Client: The target is the carrier domain-containing protein from an Acidiferrobacteraceae bacterium.

Target sequence: MDEKSVQIQLLNILKPKLELFNKDPGEVALDESLMELGILDSMSFLEFIVSLEEIFQTELDLSELEPSEFSTIQKLSKLIIQSRNGS

Starting minibinder: DDDDDDDDAEEELRIVRRIWKSLLKKALKIYRKIAKLRRALRRRRRRGEDDDDDEELERALRRLMRTVEEAEPEMAVFDILLRALEREIRRRRQ

This is the structural model for those sequences.
């Protein structure tokens, strides 16, 4: 499982939200905060987390992380890969 | 001695962040259970399984979704408070 493949899948999950804000997946920089962009609020972010966990068959441990450590496509993809490797 | 407003705003931000993380963590556990129940219902519907078991799963799902819906206004308030406090602290440092 490579990081770019994960990032593409994360953008695909976000696609319905991006369409609501008239954004293409390619317009989202991988290091931009999804919550600061206004694409996701706390509740829709949780739905996104559960969706990615189902697709990647893993559970992320977010309890010790600050929001900035899991709020970008880049950081989420790394957490997913780490979570799958540590399972 | 110094500006009490700055100290108060930063302390409030720390408290609001802590509460927000606690709520986020609790809600995440519930959303995970909801996802599990939705998968179980999809599998049973594909296999044409018992209506009684499906009804119990649907009731459990409705209870969990109601719990999340009741938490949604509180999460929204803390989202607004976080953004307001972060803007205020940033403004004061300029």
């Amino acid at each position: 499982m490579d990081e770019k493949s994960v990032q593409i899948q994360l953008l695909n999950i976000l696609k319905p939200k991006l369409e609501l804000f008239n954004k293409d997946p390619g317009e989202v920089a991988l290091d931009e905060s999804l919550m600061e962009l206004g694409i996701l609020d706390s509740m829709s972010f949780l739905e996104f987390i559960v969706s990615l966990e189902e697709i990647f068959q893993t559970e992320l441990d977010l309890s010790e992380l600050e929001p900035s450590e899991f709020s970008t496509i880049q950081k989420l993809s790394k957490l997913i890969i780490q979570s799958r490797n540590g399972s | 001695d110094d500006d009490d407003d700055d100290d108060d705003a930063e302390e409030e931000l720390r408290i609001v962040r802590r509460i927000w993380k606690s709520l986020l963590k609790k809600a995440l556990k519930i959303y995970r259970k909801i996802a599990k129940l939705r998968r179980a219902l999809r599998r049973r519907r594909r296999r044409g399984e018992d209506d009684d078991d499906d009804e119990e799963l649907e009731r459990a799902l409705r209870r969990l979704m109601r719990t999340v819906e009741e938490a949604e206004p509180e999460m929204a308030v803390f989202d607004i408070l976080l953004r307001a406090l972060e803007r205020e602290i940033r403004r004061r440092r300029q």

Consultant: Every structure and binding change here is a computed prediction, unconfirmed by measurement.

Client: V68, in the binder's second helix, rests against target M43. Should I prioritize V68L when choosing which binders to make?

Consultant: Yes, predicted binding rises, and this variant becomes the running best. L68 meets the same methionine, and its extra carbon probably lets it fit that flexible, nonpolar side chain more snugly.

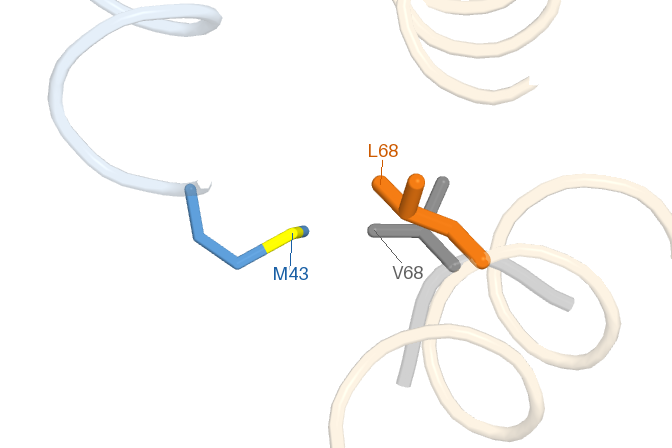
V68L beside target M43, with the old side chain gray, the new one orange and the target blue. Each close-up shows one of several predicted models, with close polar atoms joined by dashes; the text goes by what most predictions agree on, which may be fewer bonds.

Client: L24, in the binder's first helix, touches target S42, L46 and F70. Which direction does affinity move with L24M?

Consultant: Predicted affinity stays about level, so the running best keeps leucine. M24 touches only target L46, while one salt bridge forms elsewhere and another disappears. Methionine seems an adequate hydrophobic substitute.

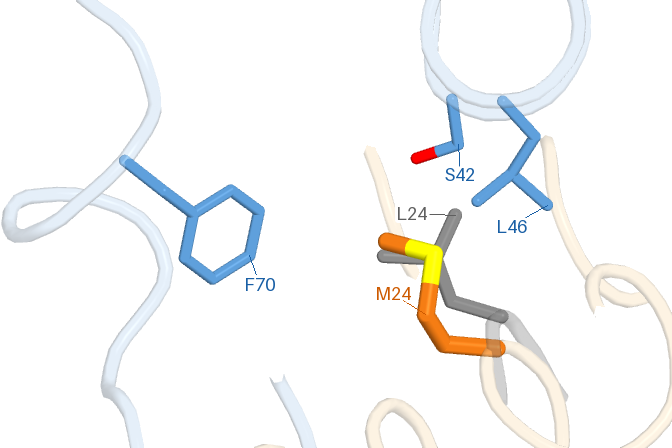
L24M with target S42, L46 and F70.

Client: Binder R39 only grazes target E54. If we make R39L, do we lose affinity?

Consultant: No, modelled affinity is kept, though without a gain the edit is not adopted. L39 has no stable contact with the target, which suggests that the arginine contributes little.

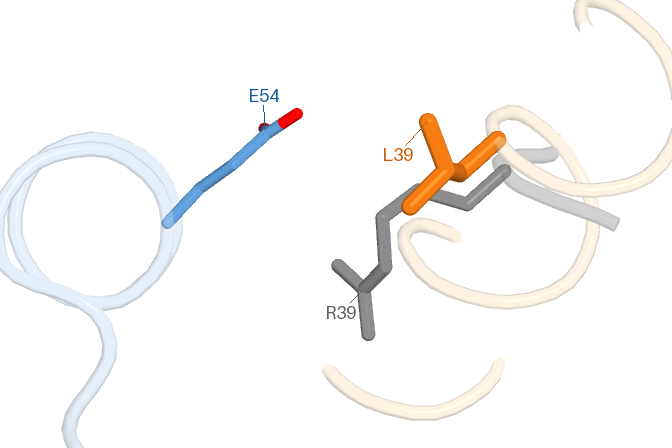
R39L with target E54.

Client: Binder R32 forms salt bridges with target E53 and E59, lies against E59 and hydrogen-bonds to the L60 backbone. Any binding benefit from R32E?

Consultant: None. It's a large predicted liability, and R32 stays. E32 loses those interactions and puts a negative charge near target E53. Glutamate cannot donate the backbone hydrogen bond either, so lost attraction and new repulsion probably both matter.

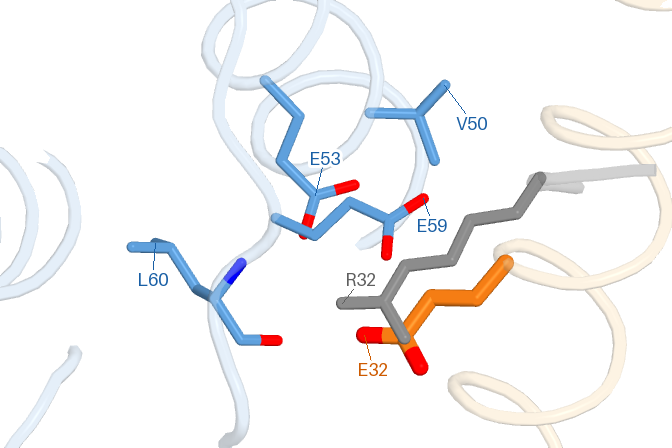
R32E with target V50, E53, E59 and L60.

Client: Binder E72 lies against target M43. I'm curious whether E72N holds the target more firmly than the running best does.

Consultant: No, less firmly in the prediction, so it is set aside. N72 still touches target M43, and binder Y31 gains a hydrogen bond to that residue's backbone. The contacts don't explain the drop, though asparagine offers less nonpolar chain for methionine to lean on.

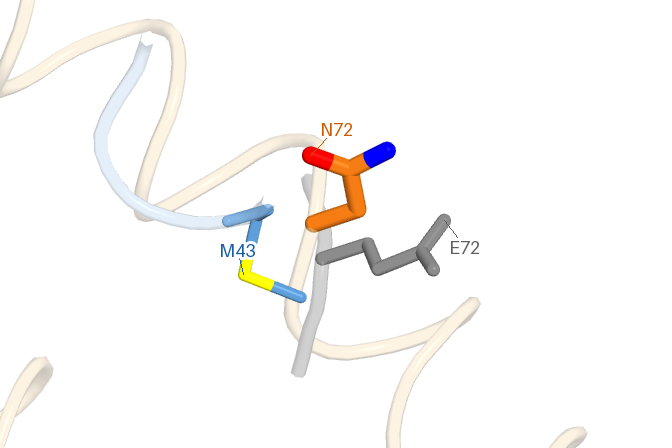
E72N with target M43.

Client: Binder Y31 covers target M43, L46, E47 and V50. Claim: the Y31V variant and the running best bind about equally. True or false?

Consultant: True, as computed, and tyrosine stays. V31 keeps target L46 and V50, while binder R90 gains a salt bridge to target E36. The smaller hydrophobic contact may be enough without the ring.

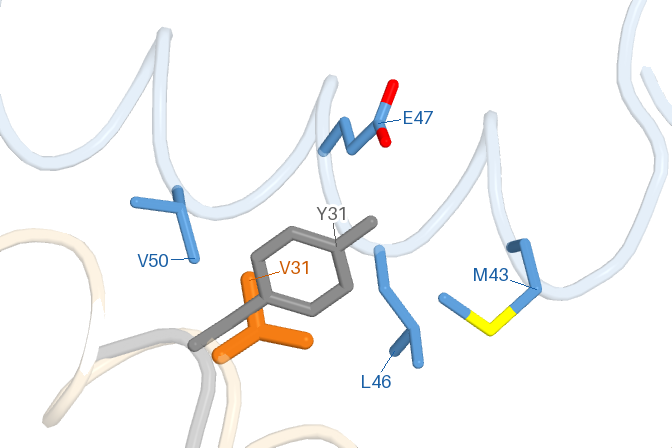
Y31V with target M43, L46, E47 and V50.

Client: Binder L28 sits among target L46, I49 and L62. Should I prioritize L28E?

Consultant: No, leave it out; predicted binding falls sharply. The variant has no reliable bound arrangement, so its contacts can't be described. A likely cause is the cost of stripping water from a charged group and burying it among hydrocarbon side chains.

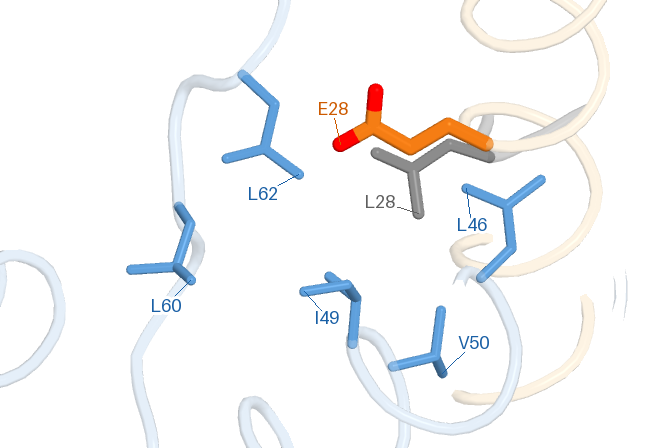
L28E with target L46, I49, V50, L60 and L62.

Client: Binder A27, in the first helix, scarcely reaches target L46. Which way does affinity move with A27L?

Consultant: Upward in the prediction, so A27L joins V68L in the running best. L27 presses against target M43 and L46, although binder L24 loses target F70. Leucine probably fills space over the hydrophobic patch that alanine leaves open.

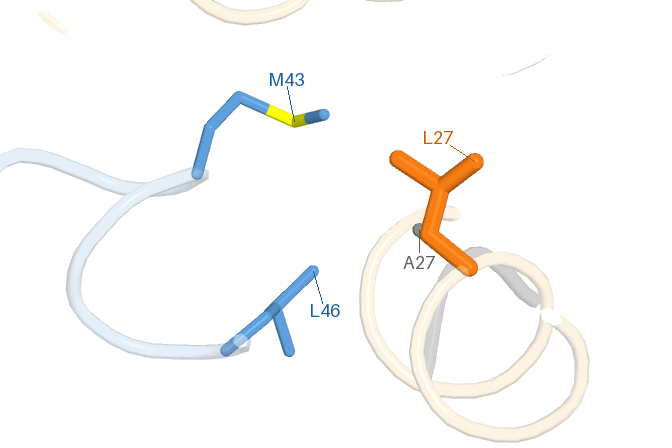
A27L with target M43 and L46.

Client: Binder E72 now just brushes target M43. If we make E72R, do we lose affinity?

Consultant: No, we are predicted to gain it, and E72R is carried forward. R72 lies along target M43, and binder Y31 gains a hydrogen bond to target E47. Since asparagine fares worse here, removing negative charge seems insufficient. Arginine's long chain, perhaps helped by its positive charge near an acidic surface, is the likelier reason.

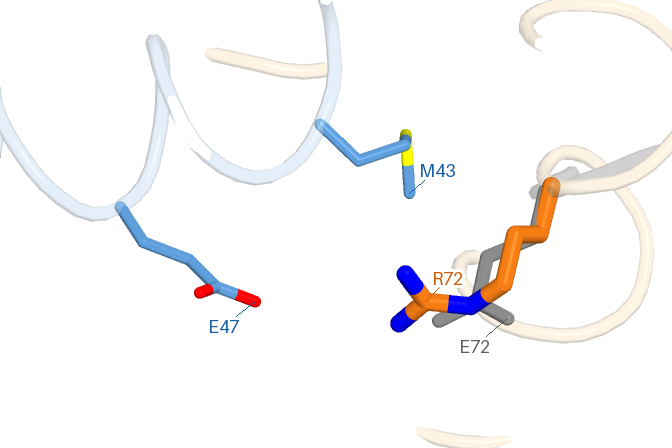
E72R with target M43 and E47.

Client: Binder K25 touches target S63 and bonds to its backbone. Binder L28 meets target L46 and I49, and binder Y31 spans target M43, L46, E47 and V50. Any binding benefit from K25H/L28Y/Y31H?

Consultant: None. Computed binding is far weaker, and the running best stands. H25 still touches target S63 but loses the bond, and H31 loses target M43 and the E47 bond. Y28 leaves target L46, touching I49, V50 and E53 and hydrogen-bonding to E53 and the L60 backbone. Binder R32 loses its own bond to that backbone, and binder L68 and M75 come off target M43. The bulky tyrosine may displace its neighbours, but no single edit can be blamed.

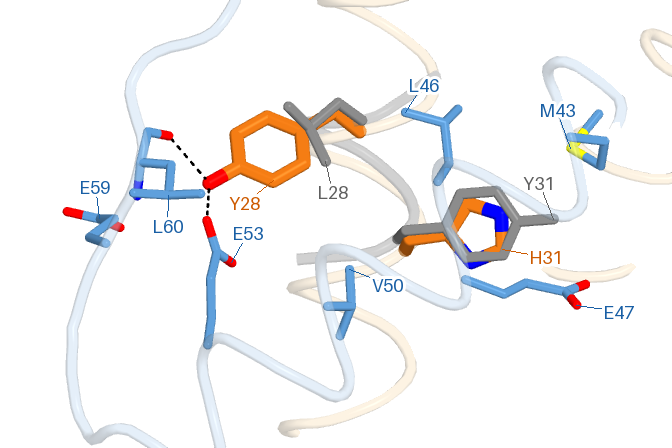
L28Y/Y31H with target M43, L46, E47, V50, E53, E59 and L60.

Client: Binder L24 now touches target S42 and L46. I'd like to know whether L24M binds more firmly in this setting.

Consultant: No, about as firmly by prediction, so the running best is unchanged. M24 keeps both partners, consistent with two similarly sized nonpolar residues doing the same job. Nearby, binder K21 loses target P67, and binder K25 loses its backbone bond to target S63.

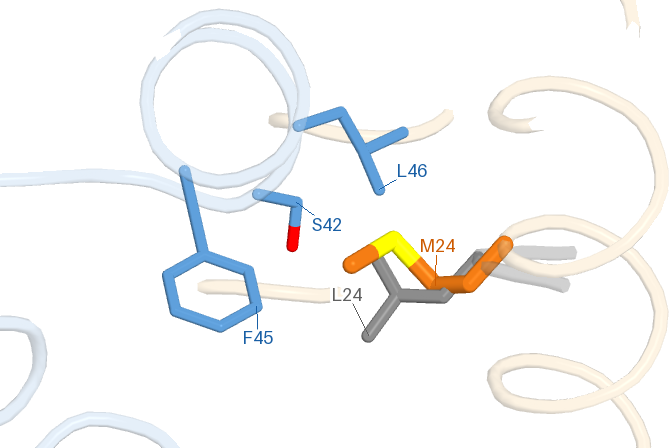
L24M with target S42, F45 and L46.

Client: Binder I30 makes no lasting contact with the target. Claim: I30V leaves binding about equal. True or false?

Consultant: True, according to the prediction, and I30 stays. V30 doesn't engage the target either, so the missing carbon presumably goes unnoticed at the interface.

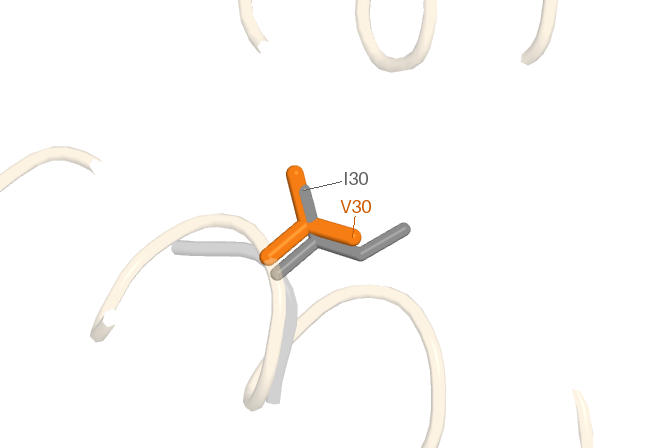
I30V, with no target residue close enough to be drawn.

Client: Binder A35 skims target V50 and E54. Binder L28 still meets target L46 and I49, and binder Y31 covers target M43, L46, E47 and V50. Should I prioritize L28R/Y31F/A35R?

Consultant: No, expected binding falls steeply, and none of these edits is kept. R28 touches target L46 and L62, pairs with E53 and bonds to the L60 backbone, but loses I49. F31 keeps the ring's contacts without the hydrogen bond. R35 touches target V50 and S51 and pairs with E54, while binder W20 loses target M35. The new salt bridges may not repay the cost of a charge in the hydrophobic patch, though the edits' effects can't be separated.

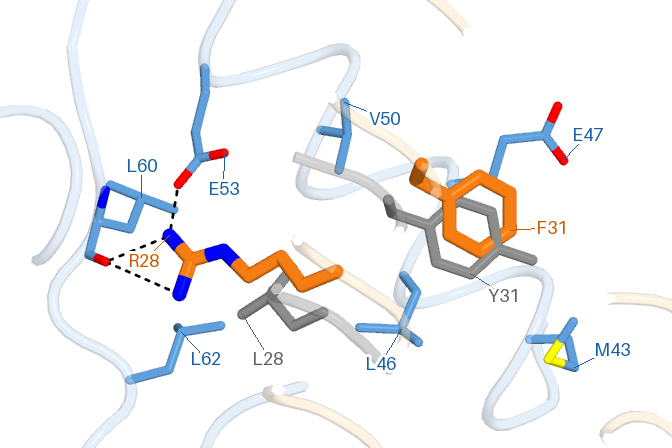
L28R/Y31F with target M43, L46, E47, V50, E53, L60 and L62.

Client: Binder Y31 and A35 keep their contacts around target V50. Binder D79, near the like-charged target D41, hydrogen-bonds to both the side chain and backbone of target S42. Where does affinity go with Y31T/A35K/D79E?

Consultant: Far downward in the prediction, so the variant is dropped. T31 retains only target V50, while K35 touches V50 and bonds to target S51. E79 reaches target M35 and keeps the S42 side-chain bond but loses the backbone one, and binder W20 loses its bond to that serine. A disturbed hydrogen-bond network and thinner packing could both contribute; neither is isolated.

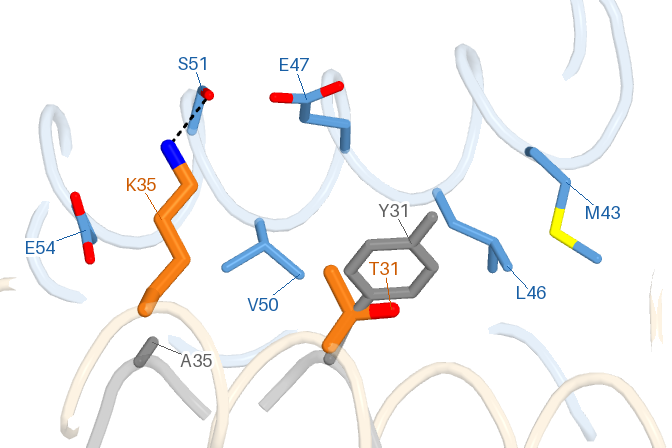
Y31T/A35K with target M43, L46, E47, V50, S51 and E54.

Client: Binder L24 touches target S42 and L46, binder K25 bonds to the target's S63 backbone, and binder E86 has no settled partner. Do we lose affinity with L24M/K25M/E86Q?

Consultant: No, modelled affinity rises, and all three edits enter the running best. M24 keeps the same partners, M25 settles against target L62, and Q86 meets target E36. Binder K21 trades a salt bridge with target E66 for backbone bonds to target L62 and S63. L24M alone is neutral, so the gain may come from nonpolar contact at 25, charge removal near target E36, or the combination.

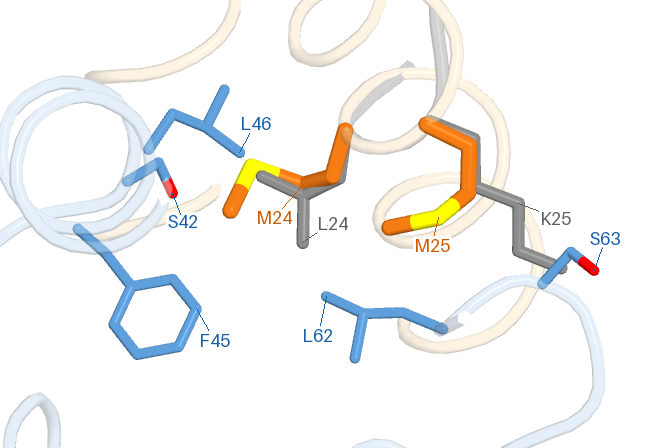
L24M/K25M with target S42, F45, L46, L62 and S63.

Client: Binder K21 now bonds to the backbone of target L62, S63 and L65, and touches S63 and F70. Any binding benefit from K21M?

Consultant: No predicted benefit and no harm, so lysine stays. M21 gives up those bonds and rests on target P67 and F70, while binder M25 gains target S63. Nonpolar contact may offset the lost hydrogen bonds.

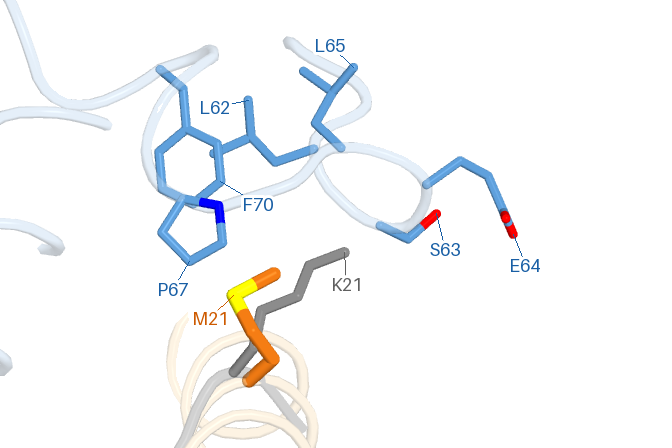
K21M with target L62, S63, E64, L65, P67 and F70.

Client: Binder M25 leans on target L62. I wonder whether M25F leaves the target more firmly bound.

Consultant: No, less firmly as modelled, and M25 stays. F25 touches target L62 and S63, but binder K21 loses its bond to the former's backbone and its packing against the latter. The rigid ring may crowd a loop that accommodates flexible methionine.

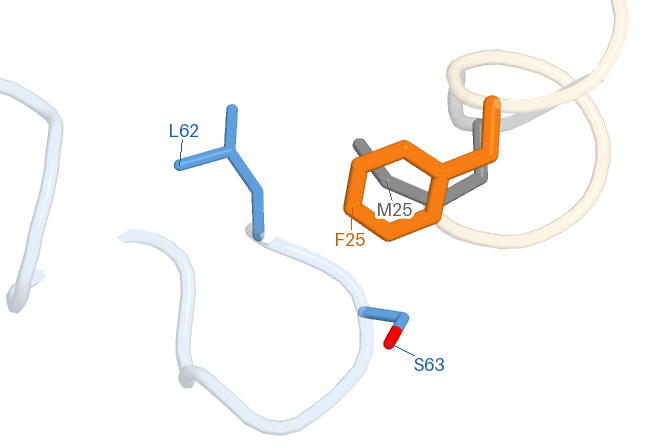
M25F with target L62 and S63.

Client: Which design is best overall?

Consultant: The one carrying L24M/K25M/A27L/V68L/E72R/E86Q. It is predicted to bind far better than the start, and its interface is modelled with confidence.

Final sequence: DDDDDDDDAEEELRIVRRIWKSLMMKLLKIYRKIAKLRRALRRRRRRGEDDDDDEELERALRRLMRTLEEARPEMAVFDILLRALQREIRRRRQ

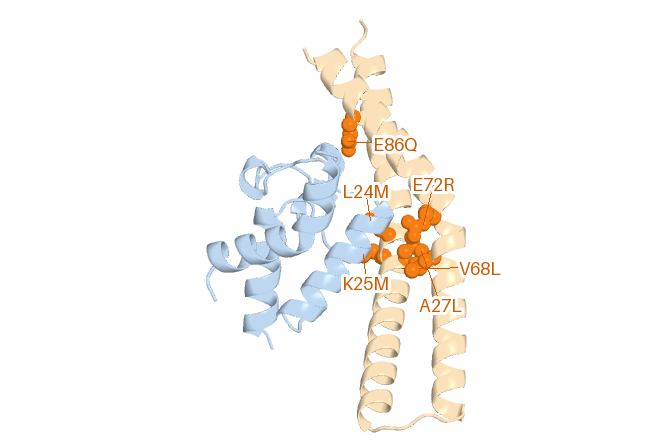
The final complex, with the target pale blue, the binder pale orange and side chains that differ from the start as orange spheres.

Client: What does this target want from a binder?

Consultant: The predictions favor nonpolar cover for the target's helical patch of M43, L46, I49 and V50. On the binder, that means leucine at 28, supported by leucines at 27 and 68, methionine at 75 and a long arginine at 72. Binder position 24 accepts leucine or methionine, and 31 accepts tyrosine or valine.

Around that patch, they favor binder R32 against target E53 and E59. The best design also keeps binder W20 and D79 bonded to target S42, though neither is varied alone. Flexible M25 beside target L62 and neutral Q86 beside target E36 are favored as part of a joint edit. Binder positions 21, 30 and 39 tolerate the substitutions tried.

The predictions argue against glutamate at binder 28 or 32, asparagine at 72 and phenylalanine at 25. Combinations containing tyrosine or arginine at 28, or glutamate at 79, also fare badly, even with new polar contacts. They favor preserving the hydrophobic centre and its bordering hydrogen bonds, then filling the gaps beside it.